# Reviewing a nanobody against an ArsR-type helix-turn-helix protein

The target, an HTH arsR-type domain-containing protein from a Candidatus Lokiarchaeota archaeon: MADVPDDYDKFKIIFMNSMILLILNEIFKNETITVSNIGETLDIYPGTILYHLNKLKELNLVRSTKNKAGKKIFLVNIELLKIYNNFFKEPDFSKLLQGI

The starting nanobody: QVQLVESGGGPVEAGGSLRLSCAASGRTSSISNLAWFRQAPGKEREFLSVLRWSSGRTSIADSVKGRFTMSRDPAKITVYLQMNGLKPEDTAVYYCAASFWYSADLSPPALKVSDWGQGTQVTVSS

This is the structural model for those sequences.
């Protein structure tokens, strides 16, 4: 059996939420992006976007930092995302992962 | 994990050139970026350049811009650092690094290293 990530049950619940796929897609498309901009694009309240991003940070799937210009950027752990994509099968991140 | 093997270091006279290579093996399918760093004696490790594996896009530190160039060979998961106009202050151990962390931003703050190579020594004499 392949390695099971820590916090499997939390991860499963979060990953079955199709909103995560949408949020990660916005992060992958943009060098910098704010929680407000993600919310505007997806027609979702910024507080809800922030809630999901914080959960992804708890799982070490996402981190944030600032670039030289002081703008927020997000980093996504591709190795972990690929492991979960292969393990859970849904939602399917394969299309998203092809571009990176 | 990813194994990174640097090569091509050695002694060189000031004004000369060297080309470093870094070959990646192991779990290479998740590599987002490959990068070069260096560490001179008594100094902290310094970022030099990063290459986005999927696109070949690069970013290079201002301190070596115009002298150093990063490139890749997509056939074998290998990156290169071409170093021209070498100066004694370029003397350092040069490290290859791999990152599994993706960001559309390719700047140094977006680089989170996952695995390091063993390093190769470059010594520039006067």
């Amino acid at each position: 059996m392949a390695d099971v990530p820590d916090d499997y049950d939390k991860f499963k619940i979060i990953f079955m939420n199709s909103m995560i796929l949408l949020i990660l897609n916005e992060i992958f498309k943009n060098e910098t992006i704010t929680v407000s901009n993600i919310g505007e694009t997806l027609d979702i309240y910024p507080g809800t976007i922030l809630y999901h991003l914080n959960k992804l940070k708890e799982l070490n799937l996402v981190r944030s930092t600032k670039n030289k210009a002081g703008k927020k950027i997000f980093l996504v752990n591709i190795e972990l995302l690929k492991i979960y994509n292969n393990f859970f099968k849904e939602p399917d991140f394969s299309k998203l992962l092809q571009g990176i | 994990q990813v194994q990174l093997v640097e090569s091509g270091g050695g002694p060189v006279e000031a004004g000369g050139s060297l080309r470093l290579s870094c070959a990646a093996s192991g779990r290479t399918s998740s590599i987002s970026n490959l990068a070069w760093f260096r560490q001179a004696p008594g100094k902290e490790r310094e970022f030099l350049s990063v290459l986005r594996w999927s696109s070949g896009r690069t970013s290079i530190a201002d301190s070596v811009k115009g002298r150093f160039t990063m490139s890749r060979d997509p056939a074998k998961i290998t990156v290169y650092l071409q170093m021209n106009g070498l100066k004694p202050e370029d003397t350092a151990v040069y490290y290859c690094a791999a990152s599994f962390w993706y960001s559309a931003d390719l700047s140094p703050p977006a680089l989170k290293v996952s695995d390091w190579g063993q390093g190769t020594q470059v010594t520039v004499s006067s």

The target site centers on strand residues, including Arg63 and Ile73 to Val76. Around them lie Phe28, Ile78, Glu79 and Lys82 in helices, and Glu31, Asn67, Lys68 and Ile100 in neighboring stretches. The nanobody binds mainly through CDR3 in the starting model. Both chains are numbered sequentially, without an antibody numbering scheme.

Every structure and binding effect described here is computed, not measured. Mutations are always in the nanobody, and each design is compared with the template, the best design up to that point.

## 1. Positions 100, 103 and 105

Three CDR3 mutations come together: phenylalanine 100 to leucine, serine 103 to glutamine and aspartate 105 to glycine. Phe100 meets the target's Ile78 and Glu79, Ser103 hydrogen-bonds to the Phe74 backbone, and Asp105 touches Glu31 and Ile73.

The set is predicted to be very harmful. No reliable complex emerges, leaving no contacts to explain why.

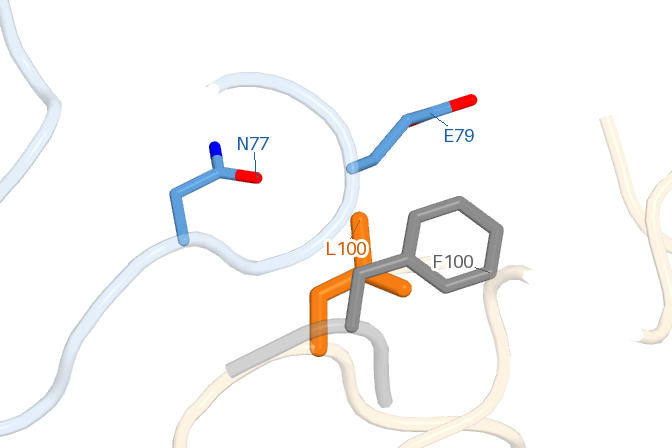
Phenylalanine 100 to leucine, overlaid on the template's pose near target Asn77 and Glu79, with the old side chain gray, the new one orange and the target blue. Throughout, dashed lines are the polar contacts of just the one model drawn; the text goes by what most predictions agree on, which may be fewer bonds.

## 2. Position 100

The mutation is phenylalanine 100 to valine. The phenylalanine rests against target Glu79 and shares a backbone hydrogen bond with Ile78.

This is computed to be favorable and enters the template. Both contacts persist, and the nanobody's Lys112 gains target Leu75. The ring appears unnecessary, and β-branched valine may suit an extended backbone.

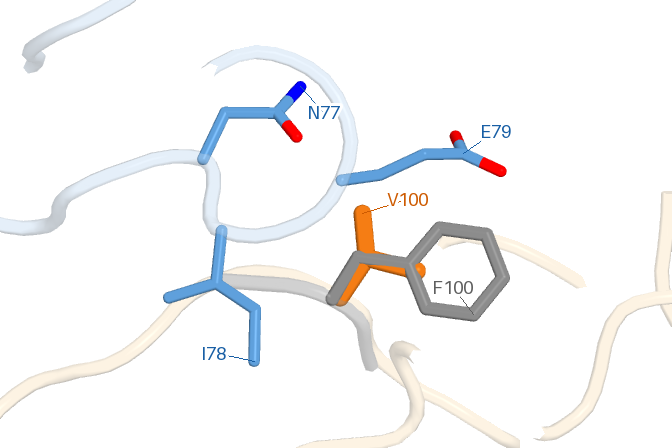
Phenylalanine 100 to valine, with target Asn77, Ile78 and Glu79.

## 3. Position 104

CDR3 alanine 104, which touches target Glu31, changes to serine.

The mutation is predicted to be harmful. Serine keeps that contact and adds hydrogen bonds to the backbone of Asn30 and Glu31. These may not repay the cost of taking a hydroxyl out of water.

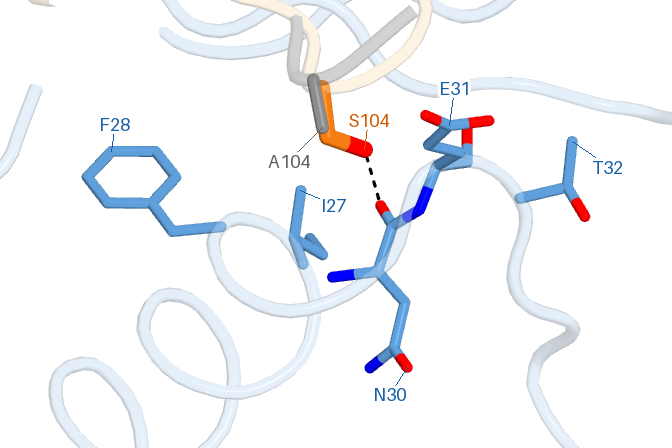
Alanine 104 to serine, with target Phe28, Asn30 and Glu31.

## 4. Positions 29, 101 and 110

This design takes serine 29 to tryptophan, tryptophan 101 to lysine and alanine 110 to tryptophan. Ser29, in CDR1, has a backbone hydrogen bond with target Lys82. Trp101 lies across Asn60, Val62, Arg63 and Leu75 to Asn77, while Ala110 grazes Ile73 and Leu75.

The combination is computed to be strongly unfavorable, with no dependable binding mode. Replacing a broad ring with a positive charge near Arg63 is a plausible cause, though either new tryptophan could contribute.

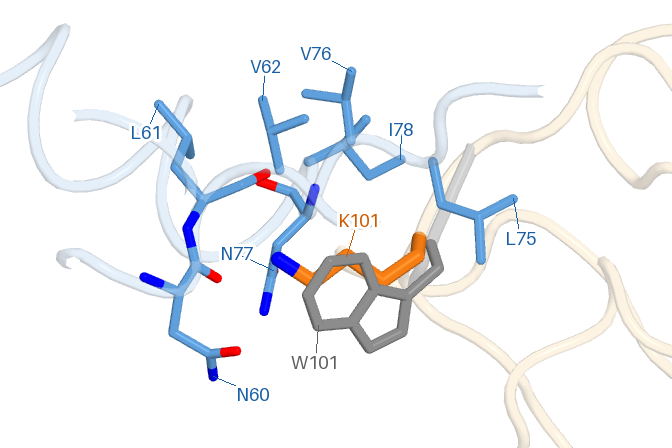
Tryptophan 101 to lysine, overlaid on the template's pose near target Asn60, Val62 and Leu75 to Ile78.

## 5. Positions 100 and 102

The mutations are valine 100 to asparagine and tyrosine 102 to phenylalanine. Val100 contacts target Ile78 and Glu79. Tyr102 nestles against Phe28, Ile78 and Ile100, and its backbone pairs with Val76.

Together they are predicted to be harmful. The contacts survive, and Asn100 adds a hydrogen bond to Glu79. Either the greater polarity at 100 or the missing hydroxyl at 102 could be responsible.

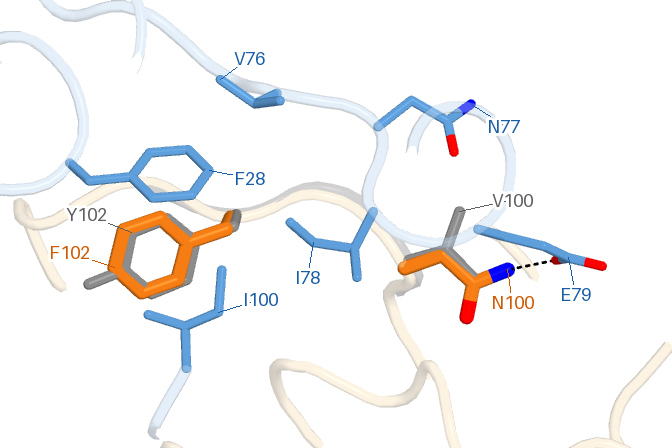
Valine 100 to asparagine and tyrosine 102 to phenylalanine, with target Phe28, Val76, Ile78, Glu79 and Ile100.

## 6. Positions 57 and 101

In CDR2, arginine 57 changes to aspartate, and in CDR3, tryptophan 101 to leucine. Arg57 now only brushes target Glu31, whereas Trp101 spans the surface between Asn60 and Asn77.

The pair is computed to be highly unfavorable, and the nanobody cannot be placed with confidence. Leucine may be too small to replace the indole, and Asp57 could also repel Glu31.

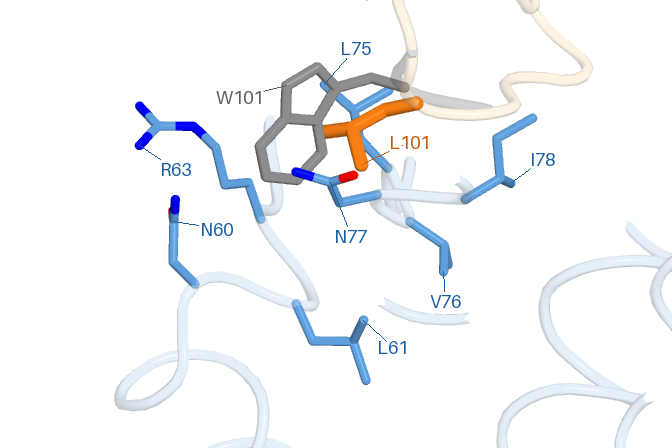
Tryptophan 101 to leucine, overlaid on the template's pose near target Asn60, Arg63 and Leu75 to Ile78.

## 7. Positions 32, 109 and 112

This design changes serine 32 to methionine, proline 109 to glutamate and lysine 112 to phenylalanine. Ser32, in CDR1, has no stable partner. In CDR3, Pro109 touches target Asn67, and Lys112 touches Leu75 and the like-charged Arg63.

The trio is predicted to be helpful, and all three are carried forward. Met32 reaches target Ile78 and Ile100, Glu109 meets Asn67 and Lys68, and Phe112 lies against Arg63. The nanobody's Trp101 also gains Leu61. Added hydrophobic contact and better-matched charges are both plausible reasons, but the credit cannot be divided.

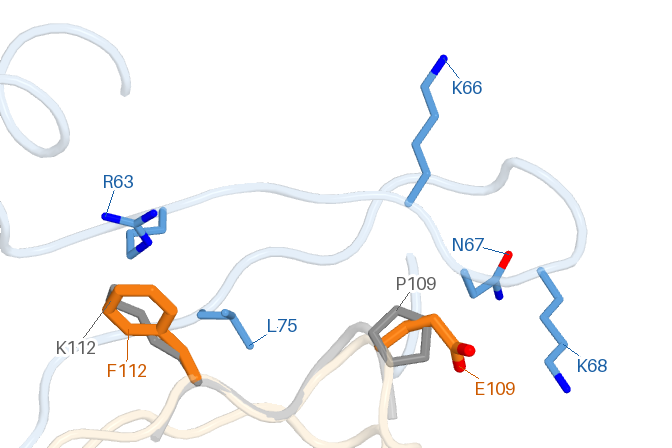
Proline 109 to glutamate and lysine 112 to phenylalanine, with target Arg63, Asn67, Lys68 and Leu75.

## 8. Position 101

The sole mutation is tryptophan 101 to glutamate. The indole covers target Asn60 to Arg63 and Leu75 to Asn77.

The change is predicted to be severely harmful. Glutamate forms a salt bridge with Arg63 but otherwise retains only Leu75. Despite some gains elsewhere, the nanobody also loses side-chain contact with Glu79 and Ile73. An ion pair apparently cannot replace the ring's broad coverage, which fits the earlier lysine and leucine designs.

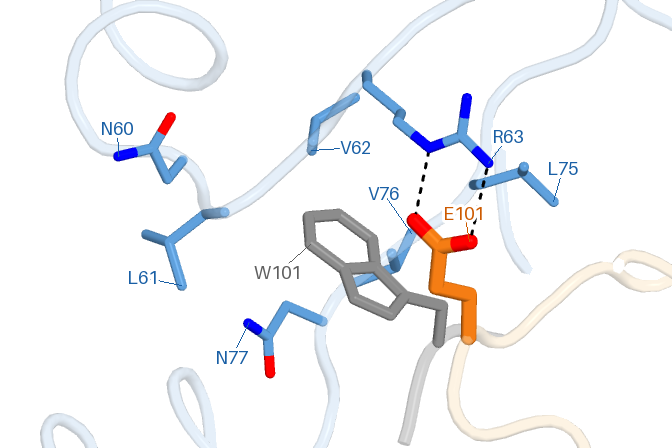
Tryptophan 101 to glutamate, with target Asn60 to Arg63 and Leu75 to Asn77.

## 9. Position 102

Here tyrosine 102 changes to tryptophan. The tyrosine sits among target Phe28, Ile78 and Ile100, with a backbone bond to Val76.

The larger ring is computed to be unfavorable. It keeps the same partners, but the nanobody's Met32 loses target Ile100, which suggests crowding.

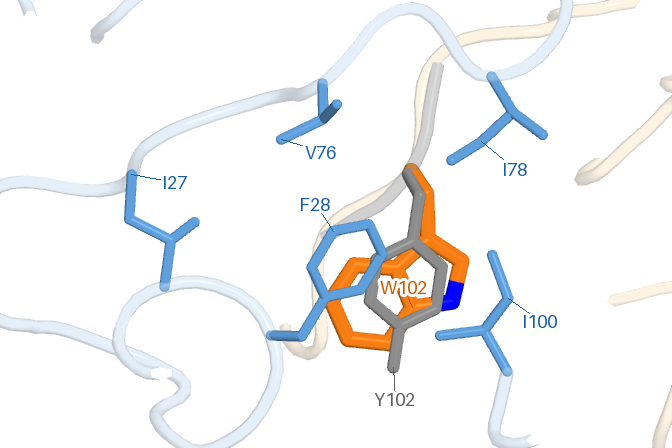
Tyrosine 102 to tryptophan, with target Phe28, Val76, Ile78 and Ile100.

## 10. Positions 54, 104 and 112

The mutations are serine 54 to asparagine, alanine 104 to leucine and phenylalanine 112 to proline. Ser54, in CDR2, skims target Ile100, while Ala104 touches Glu31 and Phe112 touches Arg63.

This set is computed to be strongly unfavorable. Yet Asn54 bonds to the target's Ile100 backbone, Leu104 adds Asn30, Pro112 adds Leu75, and Asp105 bonds to Asn67. The contacts do not explain the loss, though proline could strain CDR3.

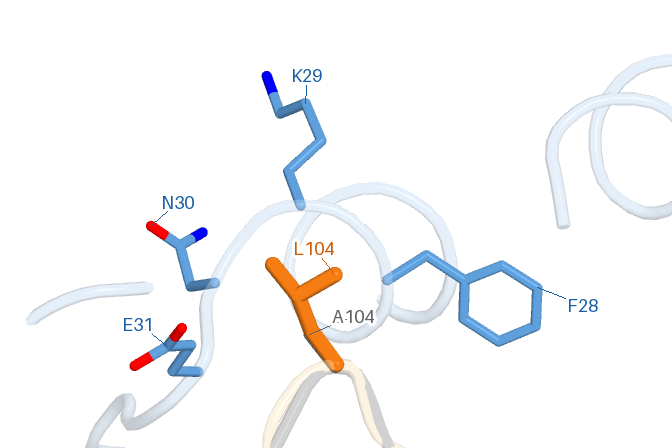
Alanine 104 to leucine, with target Phe28 to Glu31.

## 11. Positions 30 and 104

This design takes serine 30 to glutamate and alanine 104 to glutamine. Ser30, in CDR1, rests against target Glu79, and Ala104 against Glu31.

The pair is predicted to be very harmful. Glu30 adds Lys82, and Gln104 hydrogen-bonds with target Phe28, Lys29 and Glu31. However, Asp105 trades its packing for a backbone bond, and Met32 loses target Ile100. Repulsion between Glu30 and Glu79 may contribute, as may the rearrangement around 104.

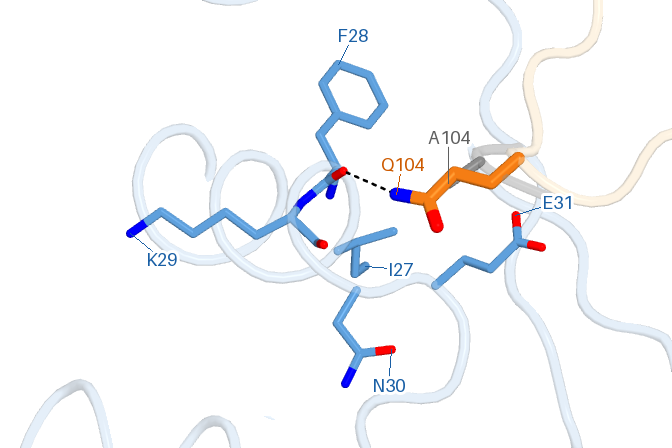
Alanine 104 to glutamine, with target Ile27 to Glu31.

## 12. Positions 100 and 109

Two side chains shorten: valine 100 to glycine and glutamate 109 to aspartate. Val100 contacts target Ile78 and Glu79, and Glu109 contacts Asn67 and Lys68.

The result is computed to be unfavorable. Gly100 keeps the backbone bond but loses Glu79, while Asp109 keeps Asn67 and bonds to the Lys68 backbone. Glycine's lost contact and added flexibility are reasonable suspects, though neither mutation is tested alone.

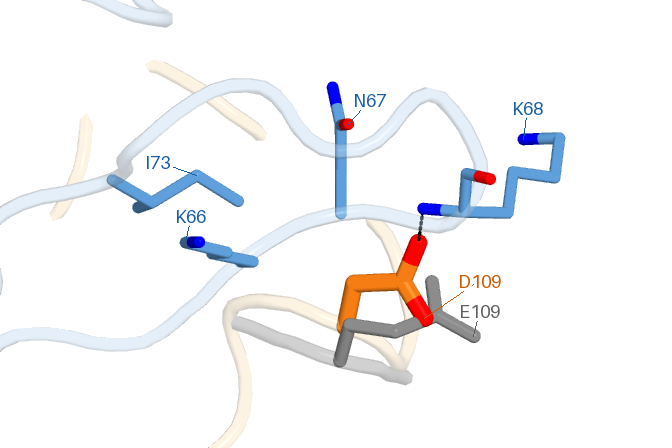
Glutamate 109 to aspartate, with target Lys66 to Lys68 and Ile73.

## 13. Position 110

CDR3 alanine 110, now in contact with target Ile73, changes to isoleucine.

The mutation is predicted to be harmful. Ile110 adds Thr65, while Ser103 gains Leu75 and Glu109 bonds to the Lys68 backbone. These gains leave the outcome unexplained; perhaps the loop accommodates bulk poorly here.

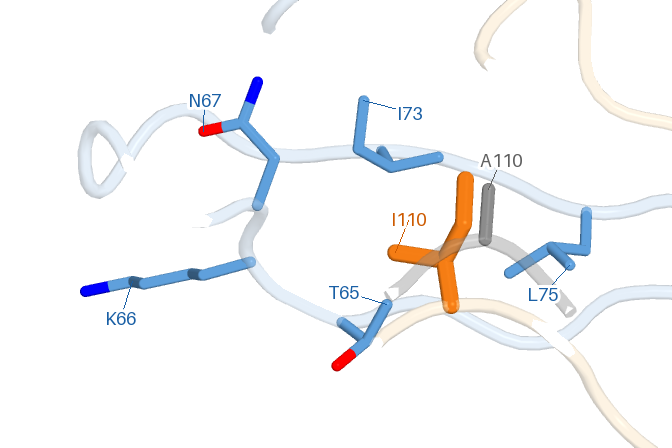
Alanine 110 to isoleucine, with target Thr65, Asn67, Ile73 and Leu75.

## 14. Positions 29 and 104

The mutations are serine 29 to aspartate and alanine 104 to lysine. Ser29 has its backbone bond with target Lys82, and Ala104 touches Glu31.

This pair is computed to be favorable and joins the template. Asp29 keeps the bond, while Lys104 hydrogen-bonds to the backbone of target Lys29 and lies along Asn30 and Glu31. Each new charge sits near an opposite one, which may help, although no salt bridge appears and neither mutation is isolated.

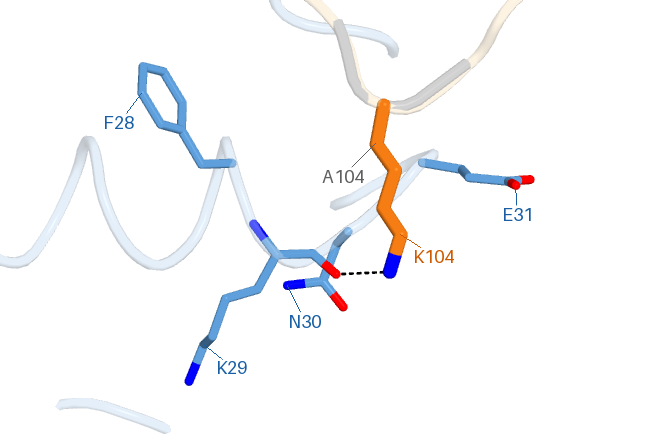
Alanine 104 to lysine, with target Phe28 to Glu31.

## 15. Positions 29, 102 and 112

This design changes aspartate 29 to leucine, tyrosine 102 to lysine and phenylalanine 112 to histidine. Asp29 bonds with target Lys82, Tyr102 occupies the hydrophobic patch at Phe28, and Phe112 touches Arg63.

The combination is predicted to be severely harmful, and no convincing complex forms. A lysine charge would suit that patch poorly, but the other mutations may share the blame.

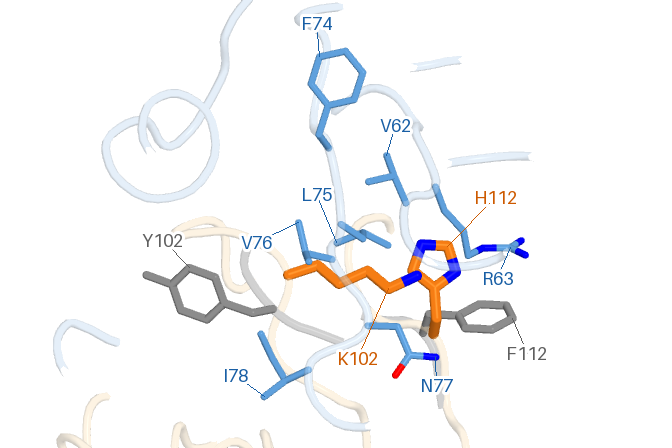
Tyrosine 102 to lysine and phenylalanine 112 to histidine, overlaid on the template's pose near target Arg63 and Phe74 to Ile78.

## 16. Positions 29 and 104

The mutations are aspartate 29 to leucine and lysine 104 to serine. Asp29 bonds with target Lys82, and Lys104 runs along target Lys29 to Glu31.

The pair is computed to be highly unfavorable. Leu29 keeps the backbone bond, Ser104 again bonds to the backbone of Asn30 and Glu31, and Ala110 loses Ile73. Removing both complementary charges may explain this, and serine was already unfavorable by itself in design 3.

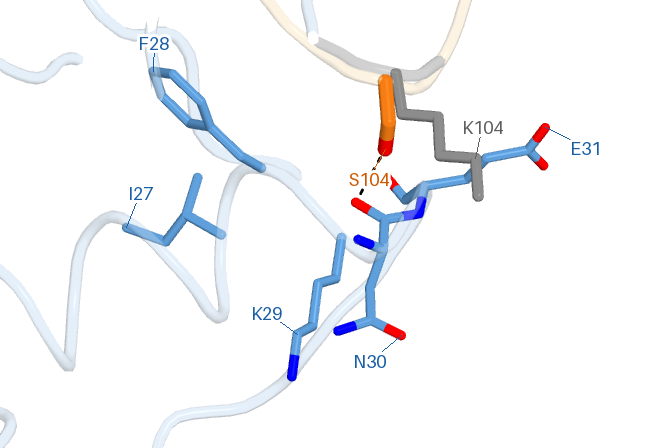
Lysine 104 to serine, with target Ile27 to Glu31.

## 17. Positions 29, 109 and 112

This design takes aspartate 29 to serine, glutamate 109 to proline and phenylalanine 112 to glutamate. The old residues meet target Lys82, Asn67 and Lys68, and Arg63, respectively.

The changes are predicted to be very harmful. Salt bridges form from Glu112 to Arg63 and from the nanobody's Arg27 to Glu79. But Ser29 lets go of Lys82, Pro109 lacks Lys68, Val100 loses Ile78 and Glu79, and Trp101 loses Leu61. The new ion pairs seem to come at the expense of the core interface.

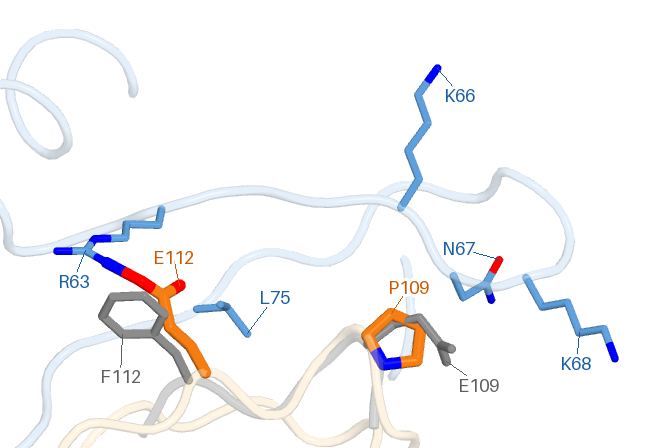
Glutamate 109 to proline and phenylalanine 112 to glutamate, with target Arg63, Asn67, Lys68 and Leu75.

## 18. Positions 30 and 102

The mutations are serine 30 to alanine and tyrosine 102 to aspartate. Ser30 touches target Glu79, and Tyr102 touches Phe28, Ile78 and Ile100.

This is computed to be strongly unfavorable, with the nanobody's placement left uncertain. A short, charged side chain in the hydrophobic patch is the likelier cause, though it is not isolated.

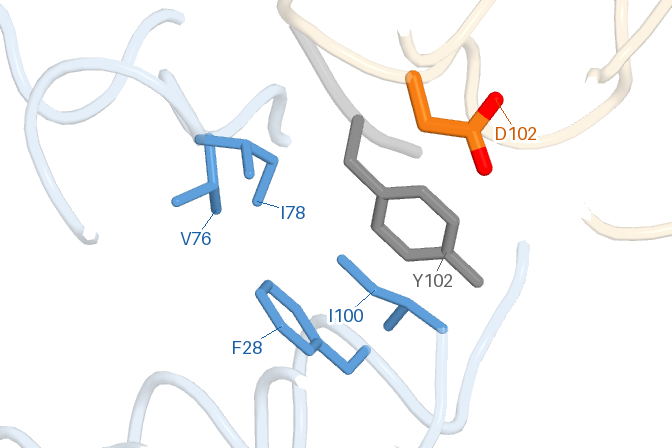
Tyrosine 102 to aspartate, overlaid on the template's pose near target Phe28, Val76, Ile78 and Ile100.

## 19. Positions 57, 105 and 109

This design changes arginine 57 to lysine, aspartate 105 to glycine and glutamate 109 to serine. Arg57 grazes target Glu31, Asp105 touches Glu31 and Ile73, and Glu109 touches Asn67 and Lys68.

The set is predicted to be harmless, with no clear gain, so the template stays. Lys57 has no stable partner, Gly105 only brushes Glu31, Ser109 keeps just Asn67, and Ala110 loses Ile73. These contacts appear dispensable unless the effects cancel, which also makes Gly105 a less likely cause in design 1.

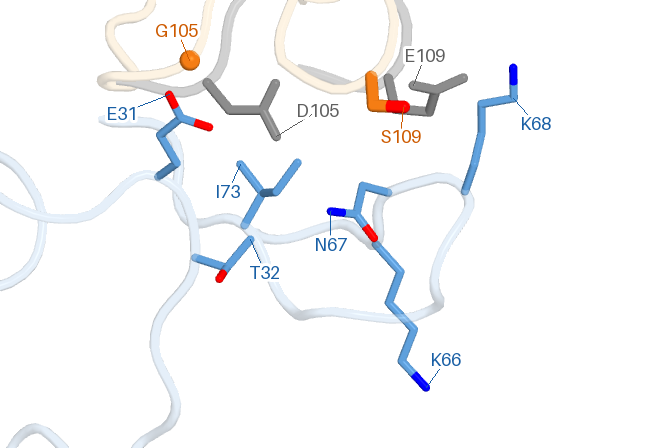
Glutamate 109 to serine and aspartate 105 to glycine, with target Glu31, Asn67, Lys68 and Ile73.

## What the target favors

Design 14 is the best overall, carrying Asp29, Met32, Val100, Lys104, Glu109 and Phe112. It is predicted to be far better than the start, with a confidently modelled interface.

Its sequence: QVQLVESGGGPVEAGGSLRLSCAASGRTDSIMNLAWFRQAPGKEREFLSVLRWSSGRTSIADSVKGRFTMSRDPAKITVYLQMNGLKPEDTAVYYCAASVWYSKDLSPEALFVSDWGQGTQVTVSS

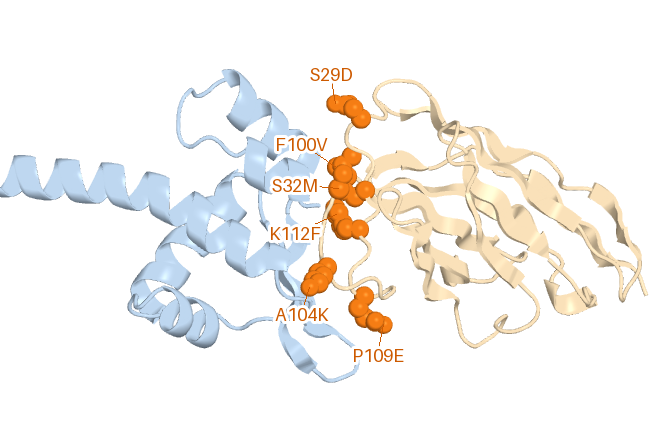
The final complex, with the target pale blue, the nanobody pale orange and the side chains that differ from the start as orange spheres.

The predictions favor a core built on nanobody positions 100 to 102, with backbone bonds to target Val76 and Ile78. They prefer compact valine at 100, tryptophan at 101 to cover the surface around Val62 and Leu75, and tyrosine at 102 against Phe28, Ile78 and Ile100. Every design that replaces either aromatic fares worse.

Around that core, they favor Met32 near target Ile78, Phe112 against Arg63, Asp29 near Lys82 and Lys104 near Glu31, although these gains come only in groups. Alanine is preferred to isoleucine at 110, while 57, 105 and 109 appear more tolerant.

The predictions argue against charges at 101 or 102, a larger ring at 102, serine at 104 and, less certainly, an acid at 30 facing target Glu79. Extra hydrogen bonds and salt bridges repeatedly accompany worse predicted binding, so they are a poor reason to give up the aromatic core or its backbone pairing.